# Shaping a minibinder against an SRPBCC family protein

The starting design was a 64-residue minibinder that lay along strands and loops of its target, an SRPBCC family protein from Hyphomicrobiales. All structures and outcomes here were predicted by a model, and none was checked experimentally.

Target sequence: MEQRETLVAISVPLDGAEQRWRRLYGTPEFIEWLDSALPLLRTTVIGGETEPYDQVDAIFHEYIIGERMQFDRRFKKLARKPDKFVWEFKTLDIRIFGWIPMRDVFICTFGDMKDEIETRRLYGRYIAQTIYVRNTLDLDEPKYVPCAEYDDVLSDA

Starting binder: MIERRRVPVVIVDDDDTLTAAEQLVDDVVSSGEEAFVVVRNGRRLSPAMRRRARELPYLVFRRR

The two are predicted to dock like this:
């Protein structure tokens, strides 16, 4: 993996009482977005007090320490026919796409502003691209959890 | 601040490295760290290691 095959571990600073409960990874392309694009984005939410970078930092922190991810507001499986088991993190401004290779492990593939995704109808594109990344990644089978229930994909600390 | 971390990689590509990898993975996992396991040259992890991989914080990759 240090040979730039696929994945980079993502973390946030933890307080002394906190423990790393879940794991978070990104593809090289996602990491580039995280480094180069995300810090430049500005909130478009009326009355919004936090910028997108801080929103993502906060939701990654919540995920990593094992907090309950409020289903359908913070964390969601994206519907498709047939189901492709692509998931998203949701903040006020940001959607982050990825999938779950095993419980408490999330692989991020793409992120973008919610308003851009909705205006330009990019959900289908990001889902298809996530499936392509998953199919080409050389993870041992099974490459993802084929279950939609919260407890099959996450546990809480 | 969002940070990145290196993940140790354990290579399994022959019988000697399979035995050593099983011990190294146990050591990494029992210390609370994460690891990526890369299996090459048609090797297979033992059933016990595959069960551990599903329960513990490491990912398994298969390469030629």
């Amino acid at each position: 993996m240090e040979q730039r095959e696929t994945l980079v571990a993502i973390s946030v600073p933890l307080d002394g009482a906190e423990q790393r409960w879940r794991r978070l990874y990104g593809t090289p392309e996602f990491i580039e977005w995280l480094d180069s694009a995300l810090p430049l984005l500005r909130t478009t939410v009326i009355g919004g007090e936090t910028e997108p970078y801080d929103q993502v930092d906060a939701i990654f922190h919540e995920y990593i320490i094992g907090e309950r991810m409020q289903f359908d507001r913070r964390f969601k499986k994206l519907a498709r026919k047939p189901d492709k088991f692509v998931w998203e993190f949701k903040t006020l401004d940001i959607r982050i796409f990825g999938w779950i290779p095993m419980r408490d492990v999330f692989i991020c593939t793409f992120g973008d502003m919610k308003d851009e995704i909705e205006t330009r109808r990019l959900y289908g594109r990001y889902i298809a691209q996530t499936i392509y990344v998953r199919n080409t990644l050389d993870l041992d089978e099974p490459k993802y959890v084929p279950c939609a229930e919260y407890d099959d994909v996450l546990s809480d600390a | 601040m969002i940070e990145r971390r290196r993940v140790p990689v354990v290579i399994v590509d022959d019988d000697d490295t399979l035995t050593a990898a099983e011990q190294l993975v146990d050591d990494v996992v029992s210390s609370g760290e994460e690891a990526f396991v890369v299996v090459r040259n048609g090797r297979r992890l033992s059933p016990a290691m595959r069960r551990r991989a599903r329960e513990l914080p490491y990912l398994v990759f298969r390469r030629r």

Near the binder's N-terminus, E3 and R5 paired backbones with target S11 and A9, while I2 nestled against a helical patch. At the other end, binder V60 and R62 paired with target D140 and D138. Between these anchors, binder F36 and L59 rested on target Y25.

## The first helix and the C-terminal segment

Step 1 made the replacements V29A and S31A in the binder's first helix, where neither residue had a steady target contact. Computed binding went down, and the variant could not be placed with confidence. Contacts do not explain this, though the helix may help support the fold.

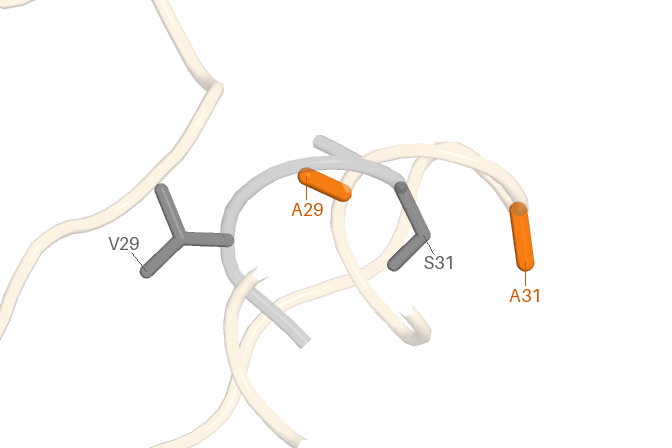
V29A and S31A overlaid on the earlier pose, with old side chains gray, new ones orange, and no target residue (blue in the close-ups) near enough to draw. Dashes in these pictures mark polar contacts in a single prediction; the description keeps to bonds found in a majority of the models.

Step 2 combined P57G and V60I. Binder P57 had leaned on target R23, and V60 had paired with and lain against target D140. The variant came out ahead in the prediction and became the best design so far. I60 kept both contacts, G57 only grazed the target, and binder R54 gained contact with target M102. Glycine may have relaxed the loop, or isoleucine, which suits strands, may have steadied the pairing.

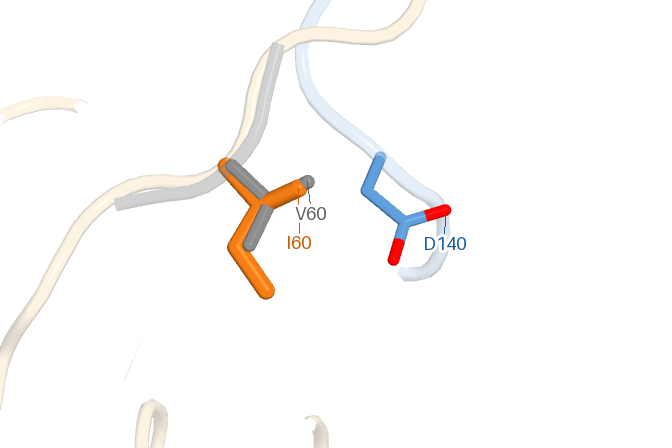
V60I beside target D140.

Step 3 tried L56R, G57N and L59F. The backbone of binder L56 had hydrogen-bonded to target R23, G57 had brushed the same area, and L59 had sat among target Y25, P101 and L139. The set was predicted to weaken binding. R56 lost the hydrogen bond and N57 made little contact, although F59 also reached target L7, M102 and V105. The larger ring may have displaced the neighboring loop.

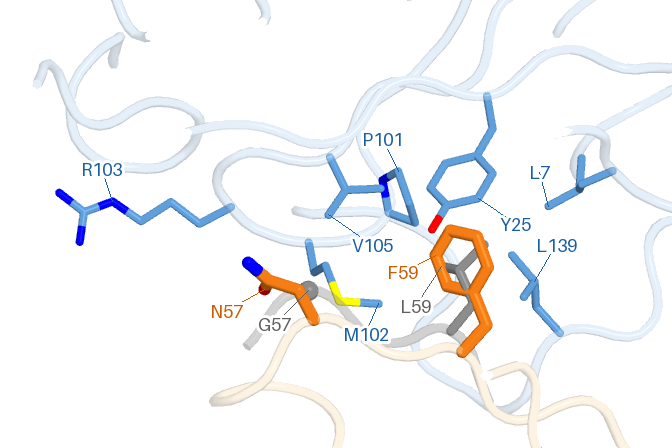
L59F and G57N near target L7, Y25, P101, M102, V105 and L139.

## The two anchors and the central patch

Step 4 paired I2N with I60R. Binder I2 had packed against target L34, Y53, V56, D57 and F60, while I60 lay along target D140. Computed binding fell sharply, and no reliable pose emerged. A polar asparagine plausibly suits that largely hydrophobic patch poorly, but the arginine may have contributed too.

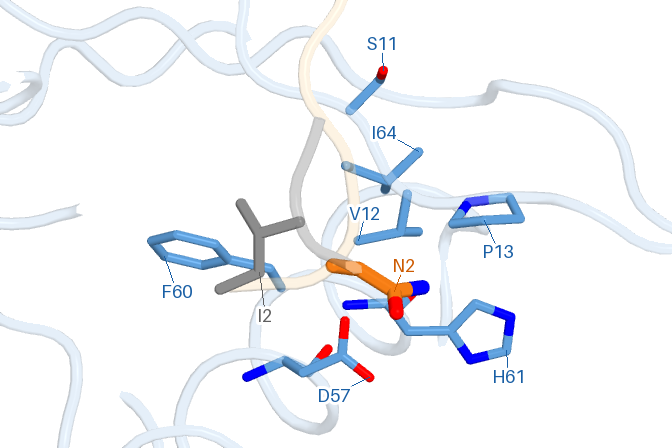
I2N overlaid on the earlier pose, near target V12, P13, D57 and F60.

Step 5 brought R54L and L59F. Binder R54 had hydrogen-bonded to the backbone of target P101 and touched M102 and P142; L59 filled its site beside target Y25. This variant was predicted to bind more weakly. L54, unable to form that side-chain hydrogen bond, only skimmed M102. F59 again spread over more of the target, but broader contact need not mean better fit.

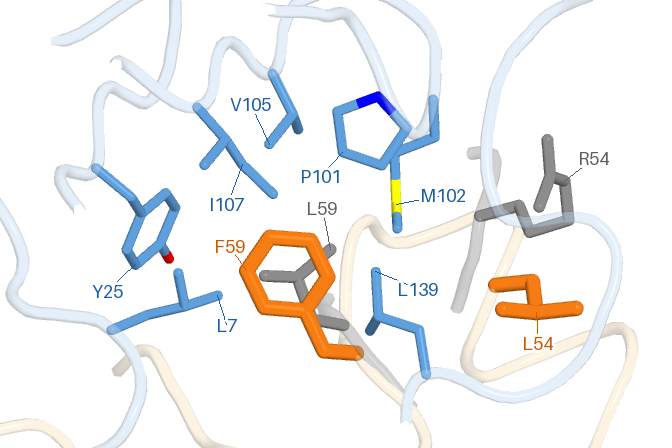
L59F and R54L with target L7, Y25, P101, M102, V105, I107 and L139.

## The charged rim

Step 6 introduced E34Q and R50E. Binder E34 had formed a salt bridge with target R23 and touched Y25, while R50 bridged to target D140. The pair was predicted to boost binding and was carried forward. Yet Q34 made only faint contact, and E50 put a negative charge near D140. Binder L59 regained contact with target M102, but the contacts otherwise leave the gain unexplained.

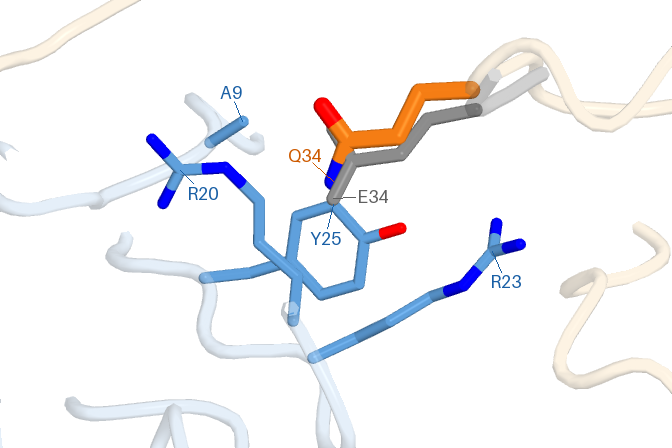
E34Q near target A9, R20, R23 and Y25.

Step 7 tested S30A and Q34E. Binder S30 had no lasting target contact, and Q34 lightly touched target A9, R23 and Y25. The variant came out behind in the prediction, even though E34 bridged to R23 and hydrogen-bonded to Y25. Those bonds may have barely repaid the cost of shedding water, or A30, still off the interface, may have been responsible.

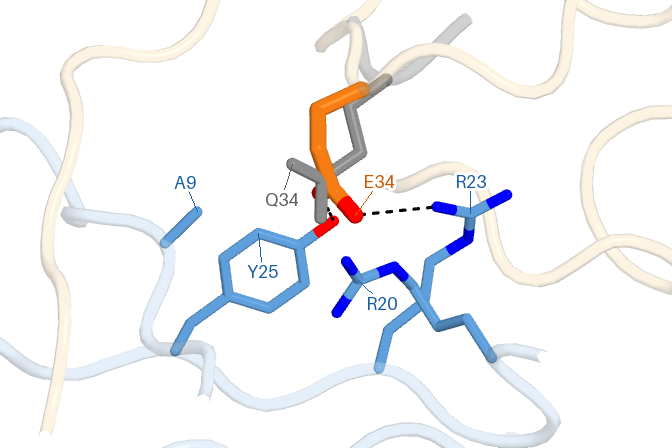
Q34E facing target A9, R20, R23 and Y25.

## Aromatic contacts and their polar neighbors

Step 8 made R6W, F36Y and Y58L. Binder R6 had no steady partner, F36 lay on target L7 and Y25, and Y58 rested against target R23. Computed binding dropped steeply. W6 reached target Q3, but Y36 slipped off Y25 and L58 left R23. The added hydroxyl may have suited a nonpolar site poorly, and leucine lacks a ring to lay against arginine.

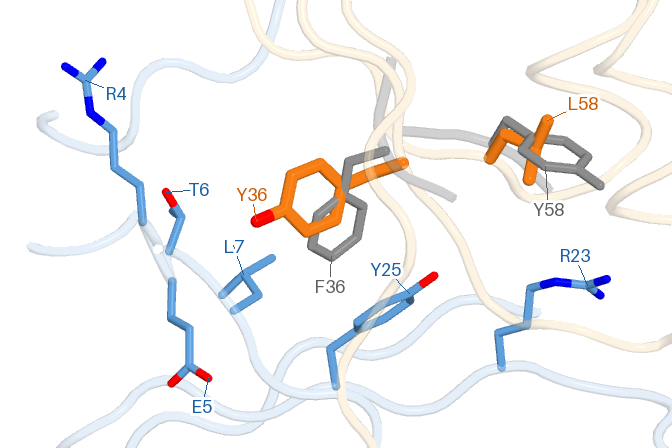
F36Y and Y58L with target T6, L7, R23 and Y25.

Step 9 joined S31A, away from the interface, to Q34E, where glutamine had grazed target R23 and Y25. The combination was predicted to diminish binding. E34 bridged to target R20 and hydrogen-bonded to Y25, while A31 found no partner, so the contacts give no clear cause.

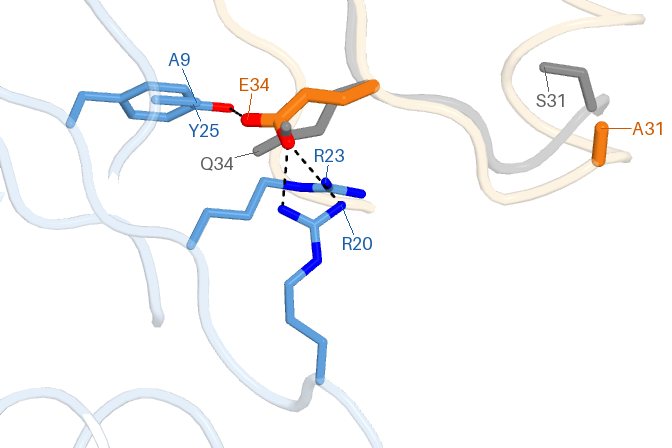
Q34E and S31A, shown with target A9, R20, R23 and Y25.

Step 10 tried A21Q and E50R. Binder A21 had made no steady contact, and E50 sat near the like charge of target D140. Computed binding stayed about level, and neither replacement was kept. R50 bridged to D140 and hydrogen-bonded to the backbone of target E141, but binder R54 lost those same interactions. The arginines seemed to trade partners.

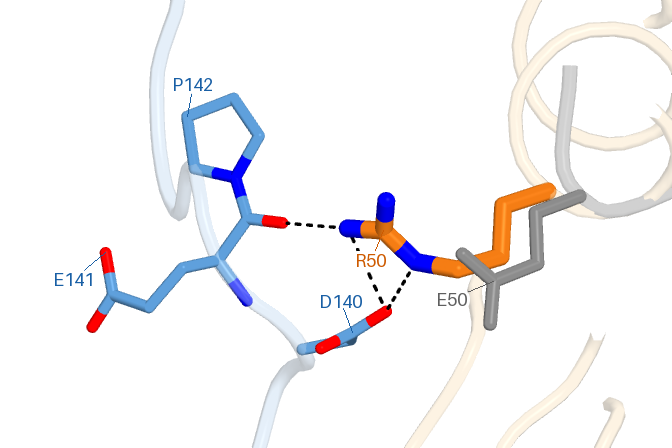
E50R beside target D140, E141 and P142.

Step 11 coupled S30A, outside the interface, with E50R, again replacing the glutamate near target D140. Predicted binding declined. R50 once more took over from binder R54, which also lost target M102. That loss or the alanine could explain the difference from step 10.

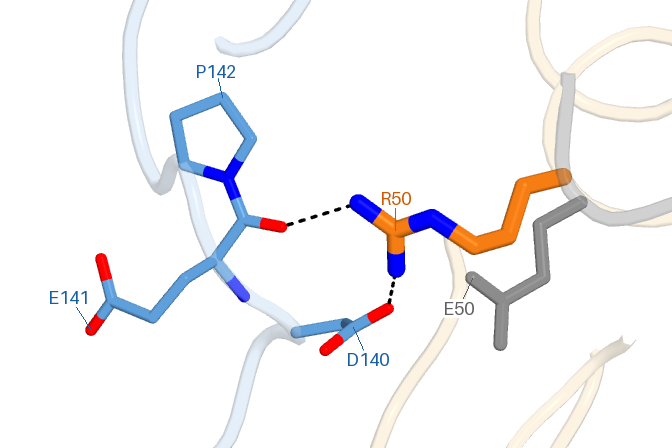
E50R with target D140, E141 and P142.

Step 12 combined Y58L and F61W. Binder Y58 had leaned on target R23, and F61 on target L137, D138 and L139. The variant was predicted to bind more weakly. W61 added target L7, but L58 hardly reached R23, and binder L59 lost target M102. Losing the tyrosine may have loosened the loop, though tryptophan's part is unknown.

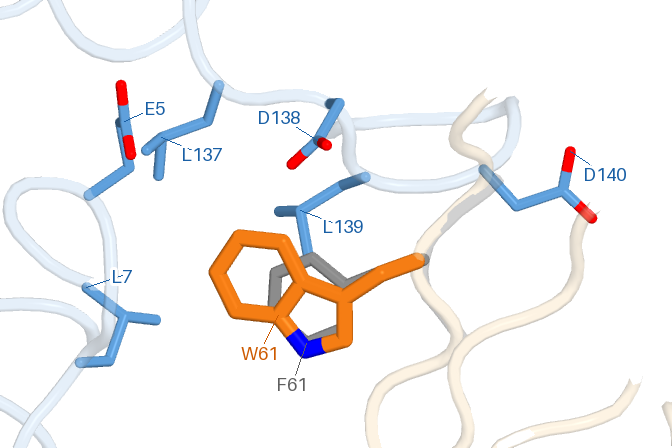
F61W among target E5, L7, L137, D138, L139 and D140.

## The strand edges and nearby loops

Step 13 made R4F, L59F and R63Y. Binder R4 had touched target V8 and I31 and bridged to D35, R63 had bridged to target D138, and L59 occupied the central patch. The variant finished far behind in the prediction, with no dependable pose. Neither aromatic could replace an arginine's salt bridge, a likely cost, though F59 may share the blame.

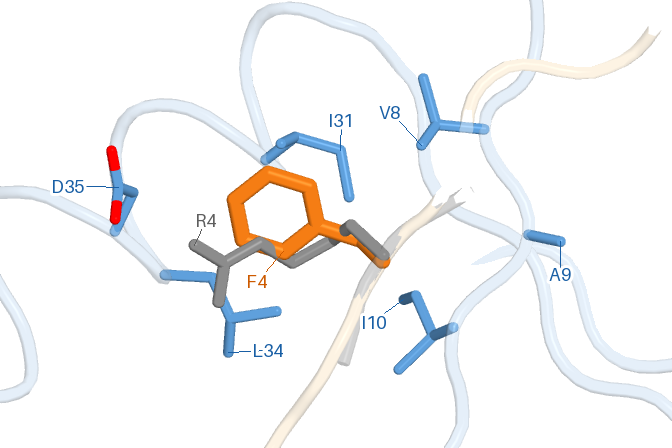
R4F near target V8, A9, I10, I31, L34 and D35.

Step 14 put A21Q, at a position without steady contacts, together with Q34E, at the edge of target R23 and Y25. The prediction was essentially unchanged, so the best design so far stood. E34 bridged to both target R20 and R23, suggesting that these salt bridges were worth little overall.

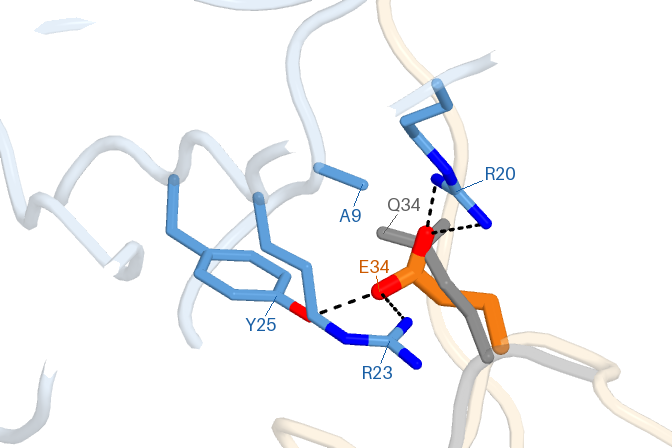
Q34E alongside target A9, R20, R23 and Y25.

Step 15 introduced T17S, Q34E and E50R. Binder T17 had no steady partner, Q34 brushed target Y25, and E50 lay near target D140. Computed binding went up, and all three were kept. E34 hydrogen-bonded to Y25, R50 bridged to D140, and binder R54 gained target P142. With step 6 now undone, only T17S distinguished this design from that of step 2. S17 had no steady contact either, so any benefit was presumably indirect.

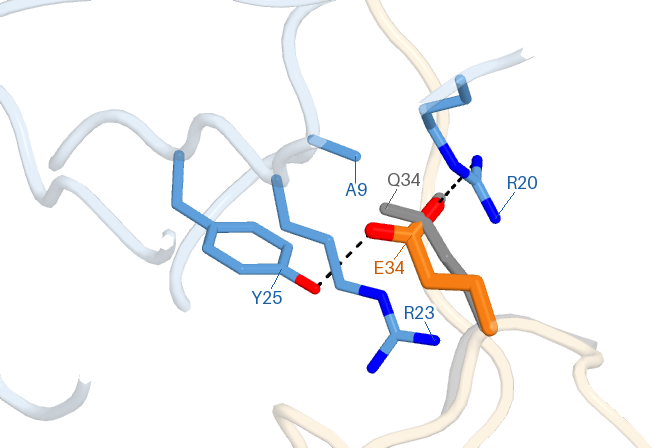
Q34E next to target A9, R20, R23 and Y25.

Step 16 tested Y58L and I60V, where the binder's tyrosine had rested on target R23 and its isoleucine had paired with target D140. The pair was predicted to weaken binding. V60 preserved the pairing, but L58 scarcely touched R23, and binder L59 again lost target M102. This recurring pattern points toward Y58L, although it was never tried alone.

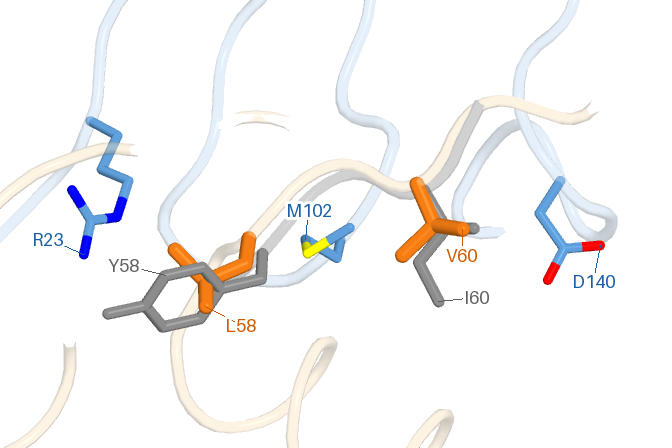
I60V and Y58L with target R23, M102 and D140.

## What the target wants

The best design overall came from step 15. It differed from the start by T17S, P57G and V60I, and was predicted to bind far more tightly, with a confidently modelled interface.

Final binder: MIERRRVPVVIVDDDDSLTAAEQLVDDVVSSGEEAFVVVRNGRRLSPAMRRRARELGYLIFRRR

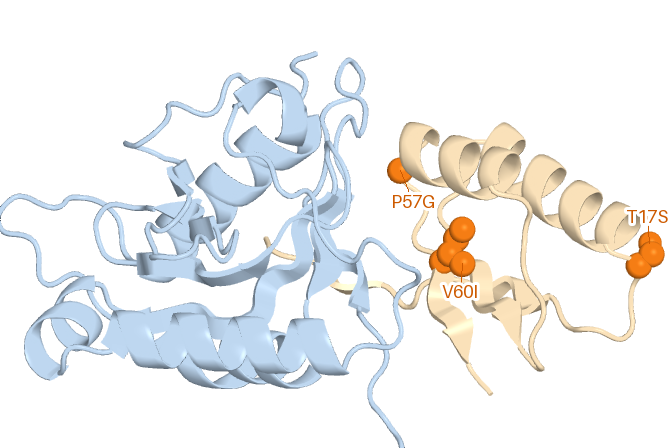
The final complex, with the target pale blue, the binder pale orange and the changed side chains as orange spheres.

The predictions favor a binder that pairs backbones at both ends, with target A9 and S11 and with target D138 and D140. They favor hydrophobic I2 against the target's helical patch, F36 and L59 around target Y25, and F61 beside target L139. Binder Y58 suits target R23, with glycine at 57 and isoleucine at 60 favored as a pair. Arginines at binder positions 4 and 63 complement target D35 and D138, and R54 reaches target M102 and P142. Charges at binder positions 34 and 50 gave mixed results.

The predictions argue against a polar residue at binder position 2, phenylalanine at 59, leucine at 58, aromatics replacing the bridging arginines, and alanine at 30 or 31. Each was tried only alongside other replacements, so these cautions remain inferences.